# Minibinder substitutions against a DUF4286 protein

The target is a DUF4286 domain-containing protein from Xanthomonadales.

Target sequence: MSAGVVYEVNLDLDAAIADDYRAWLGPHTREILALPGFLEARIHTQLDPPAEPGRVRLSVRYRLDRQESLDAYVRDHAPRMRADAVARFGDRFSATRRVLRED

Starting minibinder sequence: NNVSAGDLPFLEEFLDALAKEKGAAALLAIIKKHRATESLKEALKERAAELYPAQYEDYSEALDYFFEEGRKKGLLRKQ

The predicted pose of the binder on its target:
């Protein structure tokens, strides 16, 4: 396994839509995994610090072969992928993102 | 960059629909209904940053997408 990058998406969800979000998220991550350079996706529920009342926090970690593959995703696919989530879930989710280098 | 008082209904309707999960077809219909100009995309981003700071990164990208789709479909008014 060459040195790669991890693209981490941290989600804060209204608990009322969390089940719908999870059901959407599975196929969504599988679509992303089919793109060049995506090696793995893992979905986690955040346990600590706990989500605020009425919220659910998830983390999705995508492992990619290299930074250039992530750059291509952000350029070519991310606007559509992000628009799809926004159109479905509106203001009932928010996301923050980090990019990490595997050491 | 140029926002008139006549543009305010579009800005308000679009952001409300975006926040309320109206779906892609409804968002494009709002662009078509108002014959929005490309310059209003930046006004929407500024307003989104004020009203929806936690969602802004995603909303900003979604705005780029919907305006590009609107442009491809001929829904925007020429400036």
């Amino acid at each position: 396994m060459s040195a790669g990058v991890v693209y981490e998406v941290n989600l804060d969800l209204d608990a009322a839509i969390a089940d719908d979000y999870r059901a959407w998220l599975g196929p969504h991550t599988r679509e992303i995994l089919a793109l060049p350079g995506f090696l793995e996706a893992r979905i986690h529920t955040q346990l600590d610090p706990p989500a605020e009342p009425g919220r659910v926090r998830l983390s999705v970690r995508y492992r990619l072969d290299r930074q250039e593959s992530l750059d291509a995703y952000v350029r070519d696919h991310a606007p559509r992928m992000r628009a799809d989530a926004v159109a479905r879930f509106g203001d009932r989710f928010s996301a923050t993102r980090r990019v990490l280098r595997e050491d | 960059n140029n926002v008139s008082a006549g543009d305010l209904p579009f800005l308000e309707e679009f952001l409300d629909a975006l926040a309320k999960e109206k779906g892609a077809a409804a968002l494009l219909a709002i662009i078509k209904k108002h014959r929005a100009t490309e310059s209003l995309k930046e006004a929407l981003k500024e307003r989104a940053a004020e009203l929806y700071p936690a969602q802004y990164e995603d909303y900003s990208e979604a705005l780029d997408y919907f305006f590009e789709e609107g442009r491809k479909k001929g829904l925007l008014r020429k400036q």

All structures and effects on binding here are computed predictions, best read as plausible estimates rather than measurements.

## Y59F

Binder Tyr59, in helix 4, rests against target Val86 and Gly90 and hydrogen-bonds to the backbone of Gly90 and Asp91. With phenylalanine, predicted binding is weaker than for the starting design, which remains the reference. The variant has no reliable pose. Since only the hydroxyl is removed, its hydrogen bonds probably help anchor the binder.

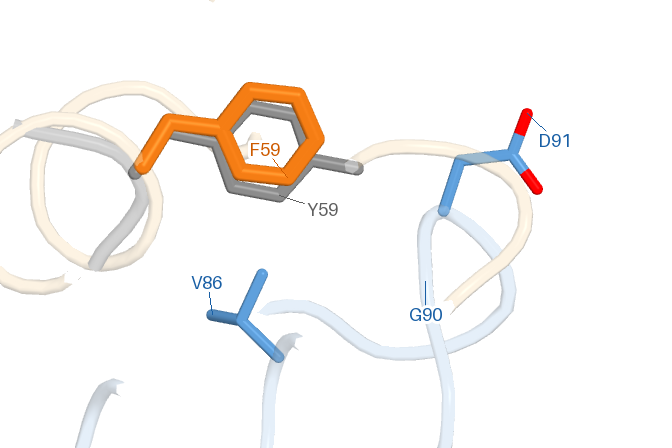
Y59F laid onto the earlier design's pose, with the old side chain gray, the new one orange, and target Val86, Gly90 and Asp91 blue. The close-ups each come from a single predicted structure, whose polar contacts are dashed; only those that persist from model to model count as bonds in the text.

## E57Q

Glutamine replaces binder Glu57, a helix 4 residue that forms salt bridges with target Arg82 and Arg97. Predicted binding weakens, and the reference stays. The binder's placement becomes uncertain. Glutamine is similar in size but neutral, which suggests that the negative charge matters beside these arginines.

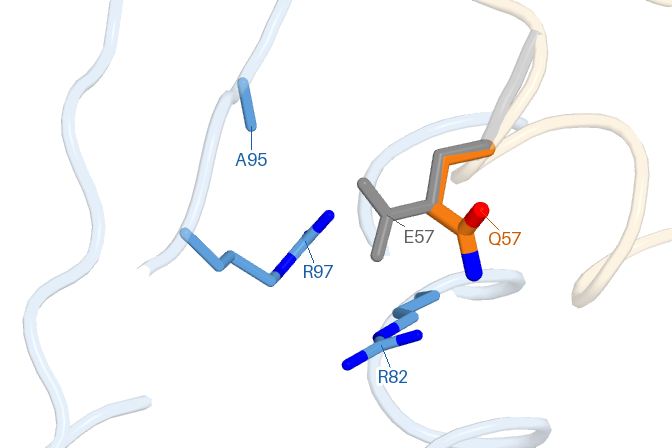
E57Q with target Arg82, Ala95 and Arg97.

## Q55H

Binder Gln55, in helix 4, hydrogen-bonds to the backbone of target Asp91 and Phe93 and lies against Asp91 and Ser94. Histidine here makes predicted binding much weaker and is not kept. No dependable pose emerges, but a rigid ring plausibly cannot place its polar atoms where the glutamine amide sits.

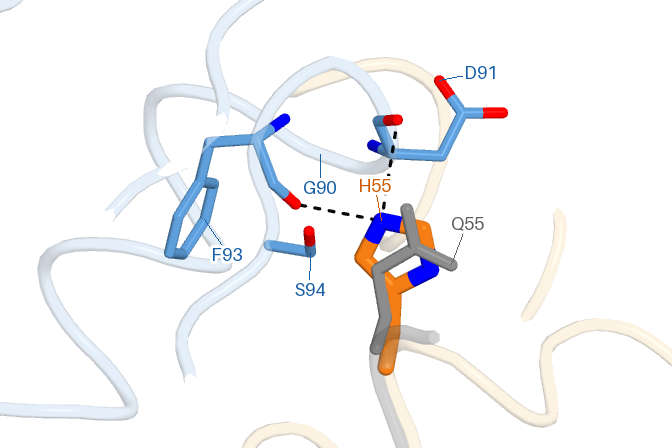
Q55H with target Gly90, Asp91, Phe93 and Ser94.

## E21G

Binder Glu21, in the loop after helix 1, contacts target Arg88, Phe89 and Arg92, forming a salt bridge with the last. With glycine, predicted binding is much stronger, and this design becomes the reference.

Gly21 only grazes the target from Val86 to Gly90 and at Arg92. Elsewhere, binder Glu61 gains a salt bridge with target Arg82, and binder Phe66 gains contact with target Ala87. Removing the side chain may let the loop fit more closely and helix 4 settle, outweighing the lost salt bridge.

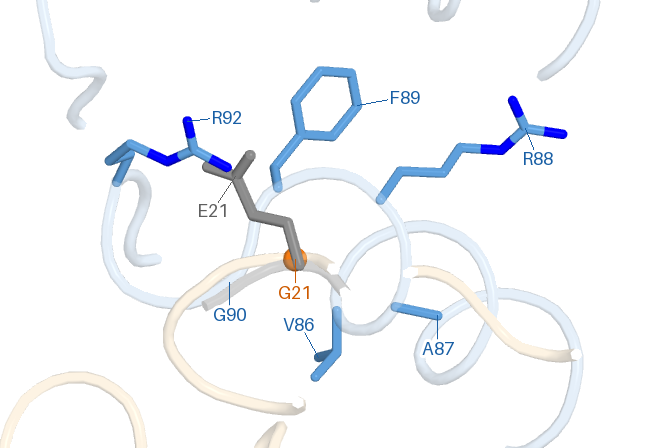
E21G with target Val86 through Gly90 and Arg92.

## A54L

This design puts leucine at binder Ala54, a helix 4 residue that just brushes target Ser94. Predicted binding is about the same, so the reference keeps alanine. Leucine makes the same marginal contact, and its extra nonpolar surface apparently finds nothing to cover.

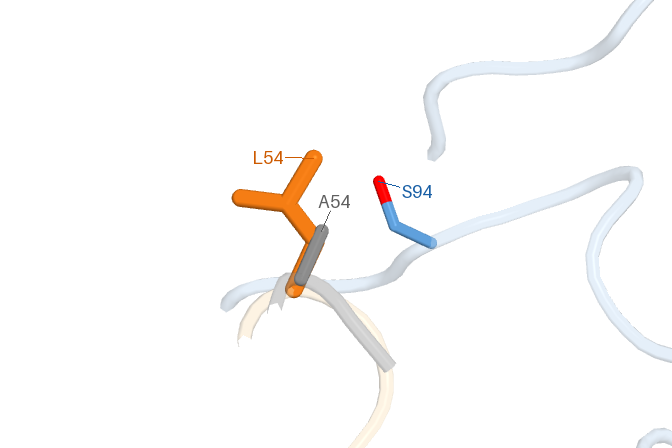
A54L beside target Ser94.

## Y52E

Binder Tyr52, a loop residue lying against target Asp91, becomes glutamate. The result is much weaker predicted binding, and tyrosine stays. The variant cannot be placed with confidence. Likely causes are the loss of the ring's packing surface and repulsion between the new carboxylate and target Asp91.

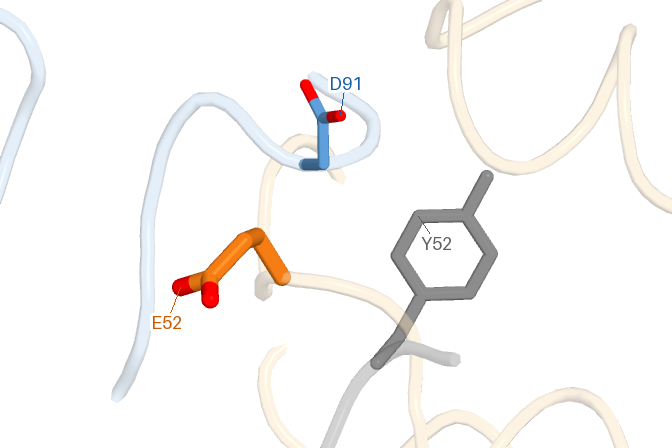
Y52E laid onto the earlier design's pose, with target Asp91.

## F66Y

Binder Phe66, in helix 4, sits against target Ala83 and Ala87. Changing it to tyrosine leaves predicted binding essentially unchanged, and the reference stands. Tyr66 keeps those contacts and adds a hydrogen bond to the backbone of target Ala83. That bond may only repay the cost of taking the hydroxyl out of water.

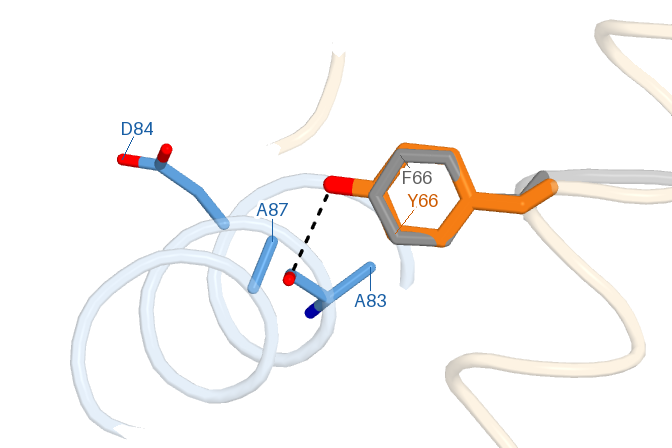
F66Y with target Ala83, Asp84 and Ala87.

## D58I

Isoleucine takes the place of binder Asp58, which forms a salt bridge from helix 4 to target Arg97. Predicted binding is much weaker, so the substitution is dropped. Ile58 loses the bridge and meets target Val86 and Phe93, while binder Glu61 picks up a salt bridge with Arg97. These gains apparently cannot replace a carboxylate at position 58.

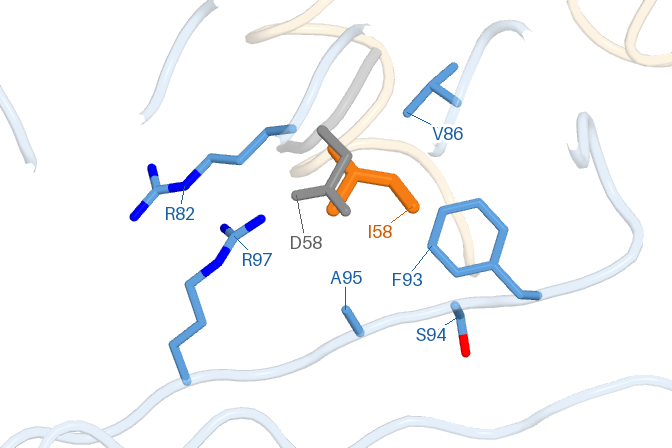
D58I with target Arg82, Val86, Phe93 and Arg97 among the surrounding residues.

## E61D

Binder Glu61, in helix 4, lies against target Arg82 and forms a salt bridge with it. Shortening it to aspartate gives stronger predicted binding, and the reference now carries E21G and E61D.

Asp61 preserves the interactions with target Arg82 and also contacts target Pro79. The shorter side chain may fit more snugly against this target helix, with less flexibility to lose on binding.

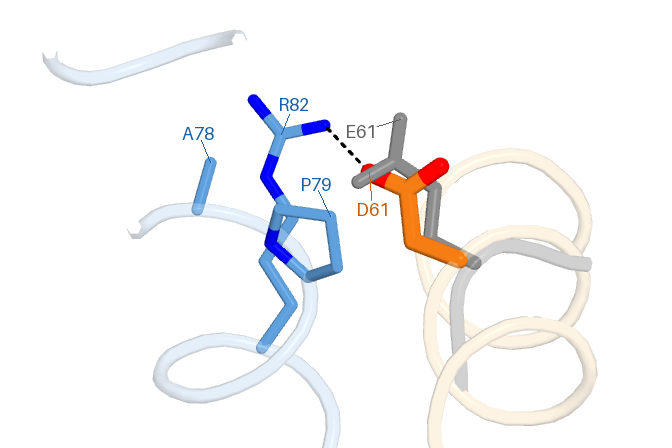
E61D with target Ala78, Pro79 and Arg82.

## L18Y

Binder Leu18, in helix 1, makes a nonpolar contact with target Val86. Tyrosine at this position is predicted to bind much more weakly, and leucine is retained. There is no trustworthy pose to inspect, but the larger ring and its polar tip may not fit the space that leucine fills.

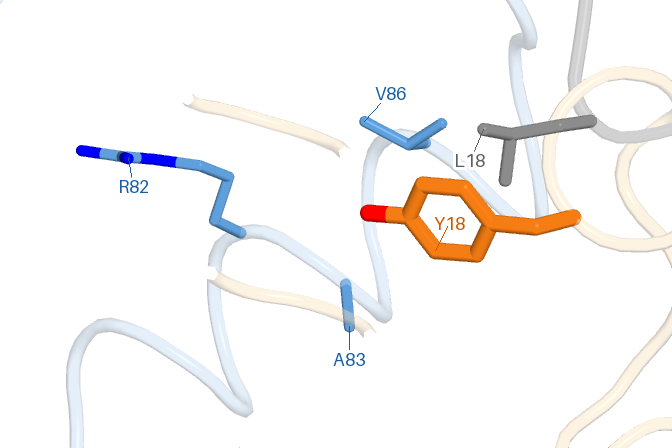
L18Y with target Arg82, Ala83 and Val86.

## A54R

Binder Ala54, with its glancing contact to target Ser94, now becomes arginine. Predicted binding hardly moves, and the reference is unchanged. The new positive charge lies near target Arg55, and binder Gln55 loses its packing against target Asp91. The contacts do not explain why this costs so little, though position 54 may be exposed enough to accommodate varied side chains.

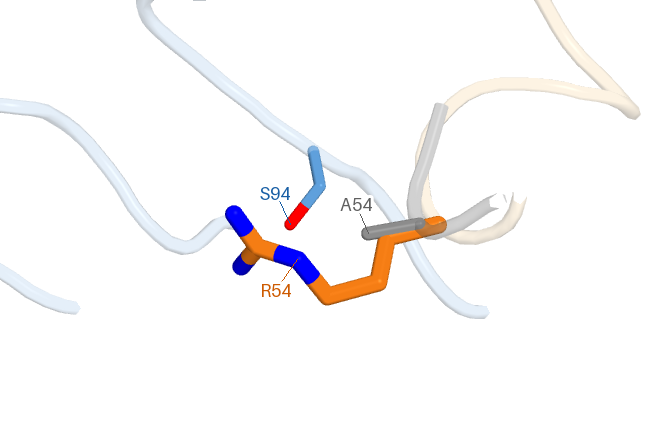
A54R beside target Ser94.

## A62I

Binder Ala62, in helix 4, nestles against target Ala83 and Val86. Substituting isoleucine greatly weakens predicted binding, so alanine stays. The variant finds no well-defined pose. The binder and target helices probably approach too closely here to admit a bulky, branched side chain.

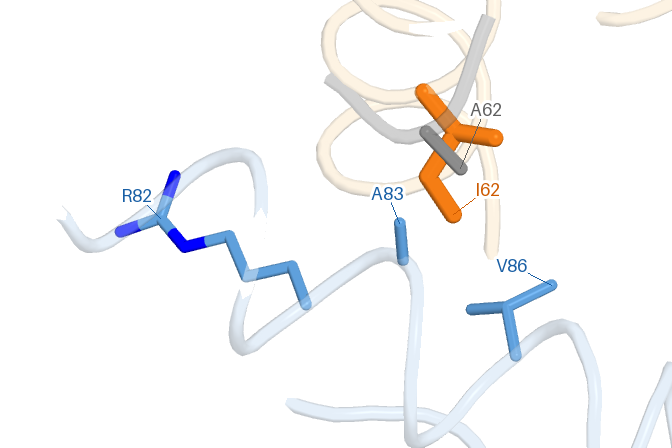
A62I with target Arg82, Ala83 and Val86.

## K20M

Methionine replaces binder Lys20, a helix 1 residue without any consistent target contact. Predicted binding is comparable to that of the reference, which keeps lysine. Met20 makes a backbone hydrogen bond to target Arg92, while binder Gln55 stops packing against target Asp91. These changes may offset each other, or each may matter little.

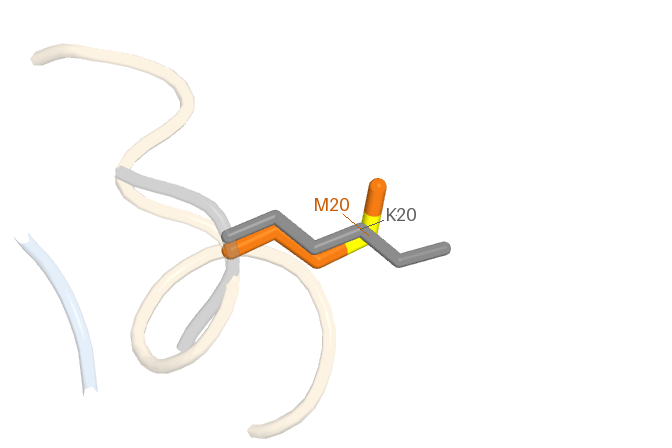
K20M, with no target residue close enough to be drawn.

## Q55Y

Binder Gln55, which bonds to the backbone of target Asp91 and Phe93 and touches Asp91 and Ser94, becomes tyrosine. Predicted binding is far weaker, and the design is set aside.

Tyr55 contacts target Asp91, Phe93 and Ser94 and keeps the hydrogen bond to Asp91, but loses the bond to Phe93. Binder Tyr52 also loses contact with target Asp91, and binder Tyr59 loses its packing and hydrogen bond with target Gly90. The ring seems to make room for itself at its neighbors' expense.

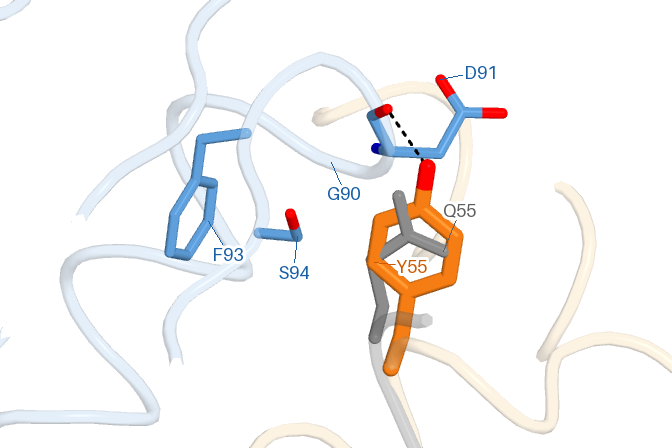
Q55Y with target Gly90, Asp91, Phe93 and Ser94.

## D58E

Binder Asp58, the salt-bridge partner of target Arg97, is lengthened to glutamate. Much weaker predicted binding follows, and aspartate remains. Glu58 still pairs with Arg97 and also meets target Val86 and Phe93, while binder Gln55 loses contact with target Ser94. The contacts do not readily explain so large a drop, although extra bulk near Val86 and Phe93, also seen with isoleucine, may crowd the site.

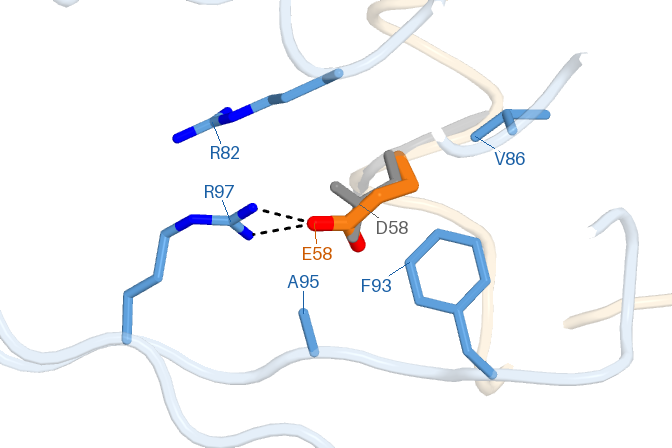
D58E with target Arg82, Val86, Phe93, Ala95 and Arg97.

## Q55N

Asparagine shortens binder Gln55 while retaining the amide that bonds to the backbone of target Asp91 and Phe93. This design has weaker predicted binding and is not carried forward. Asn55 keeps the bond to Phe93 and the contact with target Ser94 but no longer engages Asp91. Binder Tyr59 also loses its hold on target Gly90. Together with histidine and tyrosine, this suggests that the site needs a slender amide with glutamine's reach.

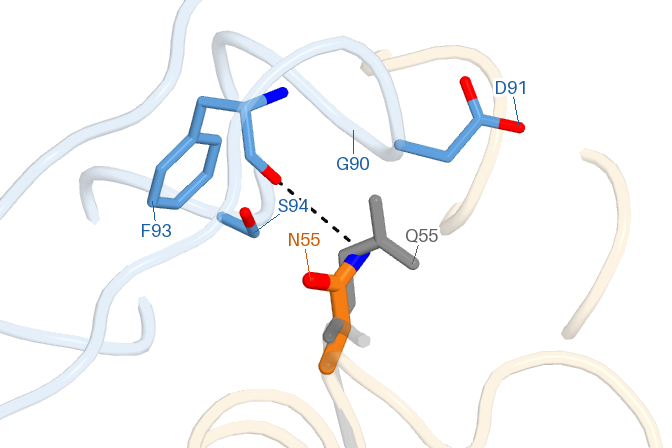
Q55N with target Gly90, Asp91, Phe93 and Ser94.

## D58N

Binder Asp58, paired with target Arg97, is exchanged for its neutral counterpart, asparagine. Predicted binding is weaker, and the reference holds. A hydrogen bond to Arg97 replaces the salt bridge. The loss is smaller than with isoleucine or glutamate, suggesting that compact shape matters here as well as charge.

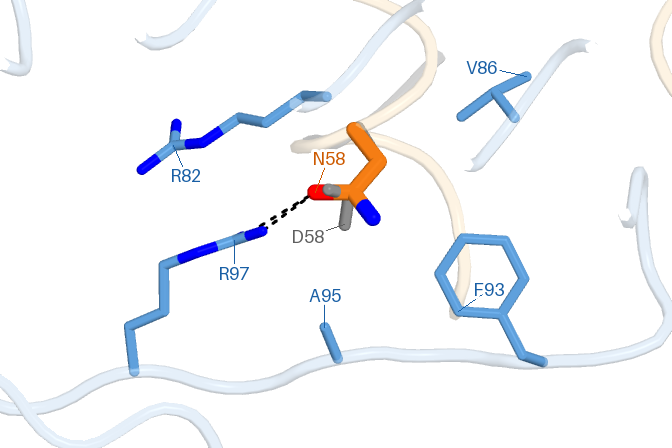
D58N with target Arg82, Val86, Phe93, Ala95 and Arg97.

## G21V

Valine replaces binder Gly21, the loop residue that skims target Val86 through Gly90. Predicted binding becomes much weaker, so glycine stays.

Val21 contacts target Arg88 and Phe89, as glutamate does in the starting design. Binder Gly23 loses its backbone hydrogen bond with target Ala87, and binder Gln55 loses its bond to the target Asp91 backbone. A side chain here probably props the loop away from the target or restricts a bend that glycine allows.

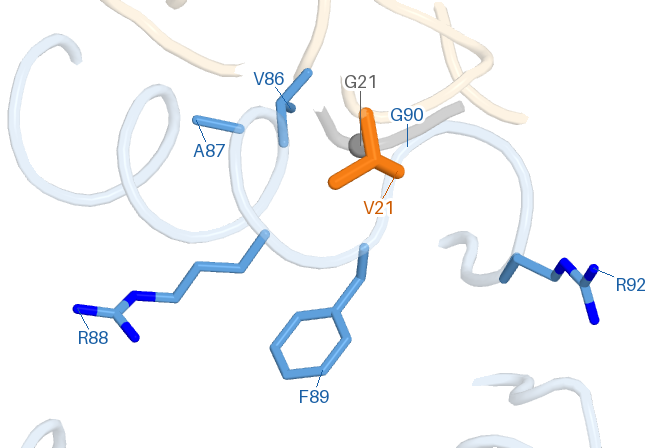
G21V with target Val86 through Gly90 and Arg92.

## The final reference

The highest-ranked design carries E21G and E61D. Its predicted binding is much stronger than that of the starting design, and its interface is modelled with confidence.

Final sequence: NNVSAGDLPFLEEFLDALAKGKGAAALLAIIKKHRATESLKEALKERAAELYPAQYEDYSDALDYFFEEGRKKGLLRKQ

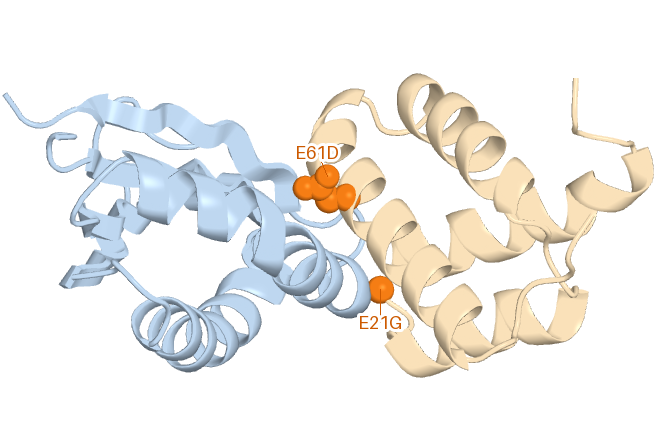
The whole final complex, with the target pale blue, the binder pale orange, and the E21G and E61D substitutions as orange spheres.

## What this target wants from a binder

The predictions favor a close, largely nonpolar fit along the target helix from Pro79 to Ala87. Binder Leu18 and Leu27 meet target Val86 and Ala87 respectively, a small Ala62 permits close approach, and binder Tyr65 and Phe66 supply aromatic surface. The roles of Leu27 and Tyr65 rest on modelled contacts alone.

Opposite target Arg82 and Arg97, the predictions favor acidic binder residues: glutamate at 57 and the shorter aspartate at 58 and 61. Along target Gly90 to Ser94, they favor hydrogen bonds to the backbone from the binder's Gln55 amide and Tyr59 hydroxyl, with its Tyr52 ring against target Asp91. The binder's own backbone bonds to target Asp91 through Ala19 and to target Ala87 through Gly23, and glycine is preferred between them at 21.

The changes to avoid, by these predictions, are added bulk at binder positions 18, 21, 58 and 62, loss of charge at 57 or 58, an acid at 52, a ring or shorter amide at 55, and removal of the hydroxyl at 59. The substitutions tried at 20, 54 and 66 make little difference. An added contact is no guarantee of stronger predicted binding, especially when neighboring residues lose theirs.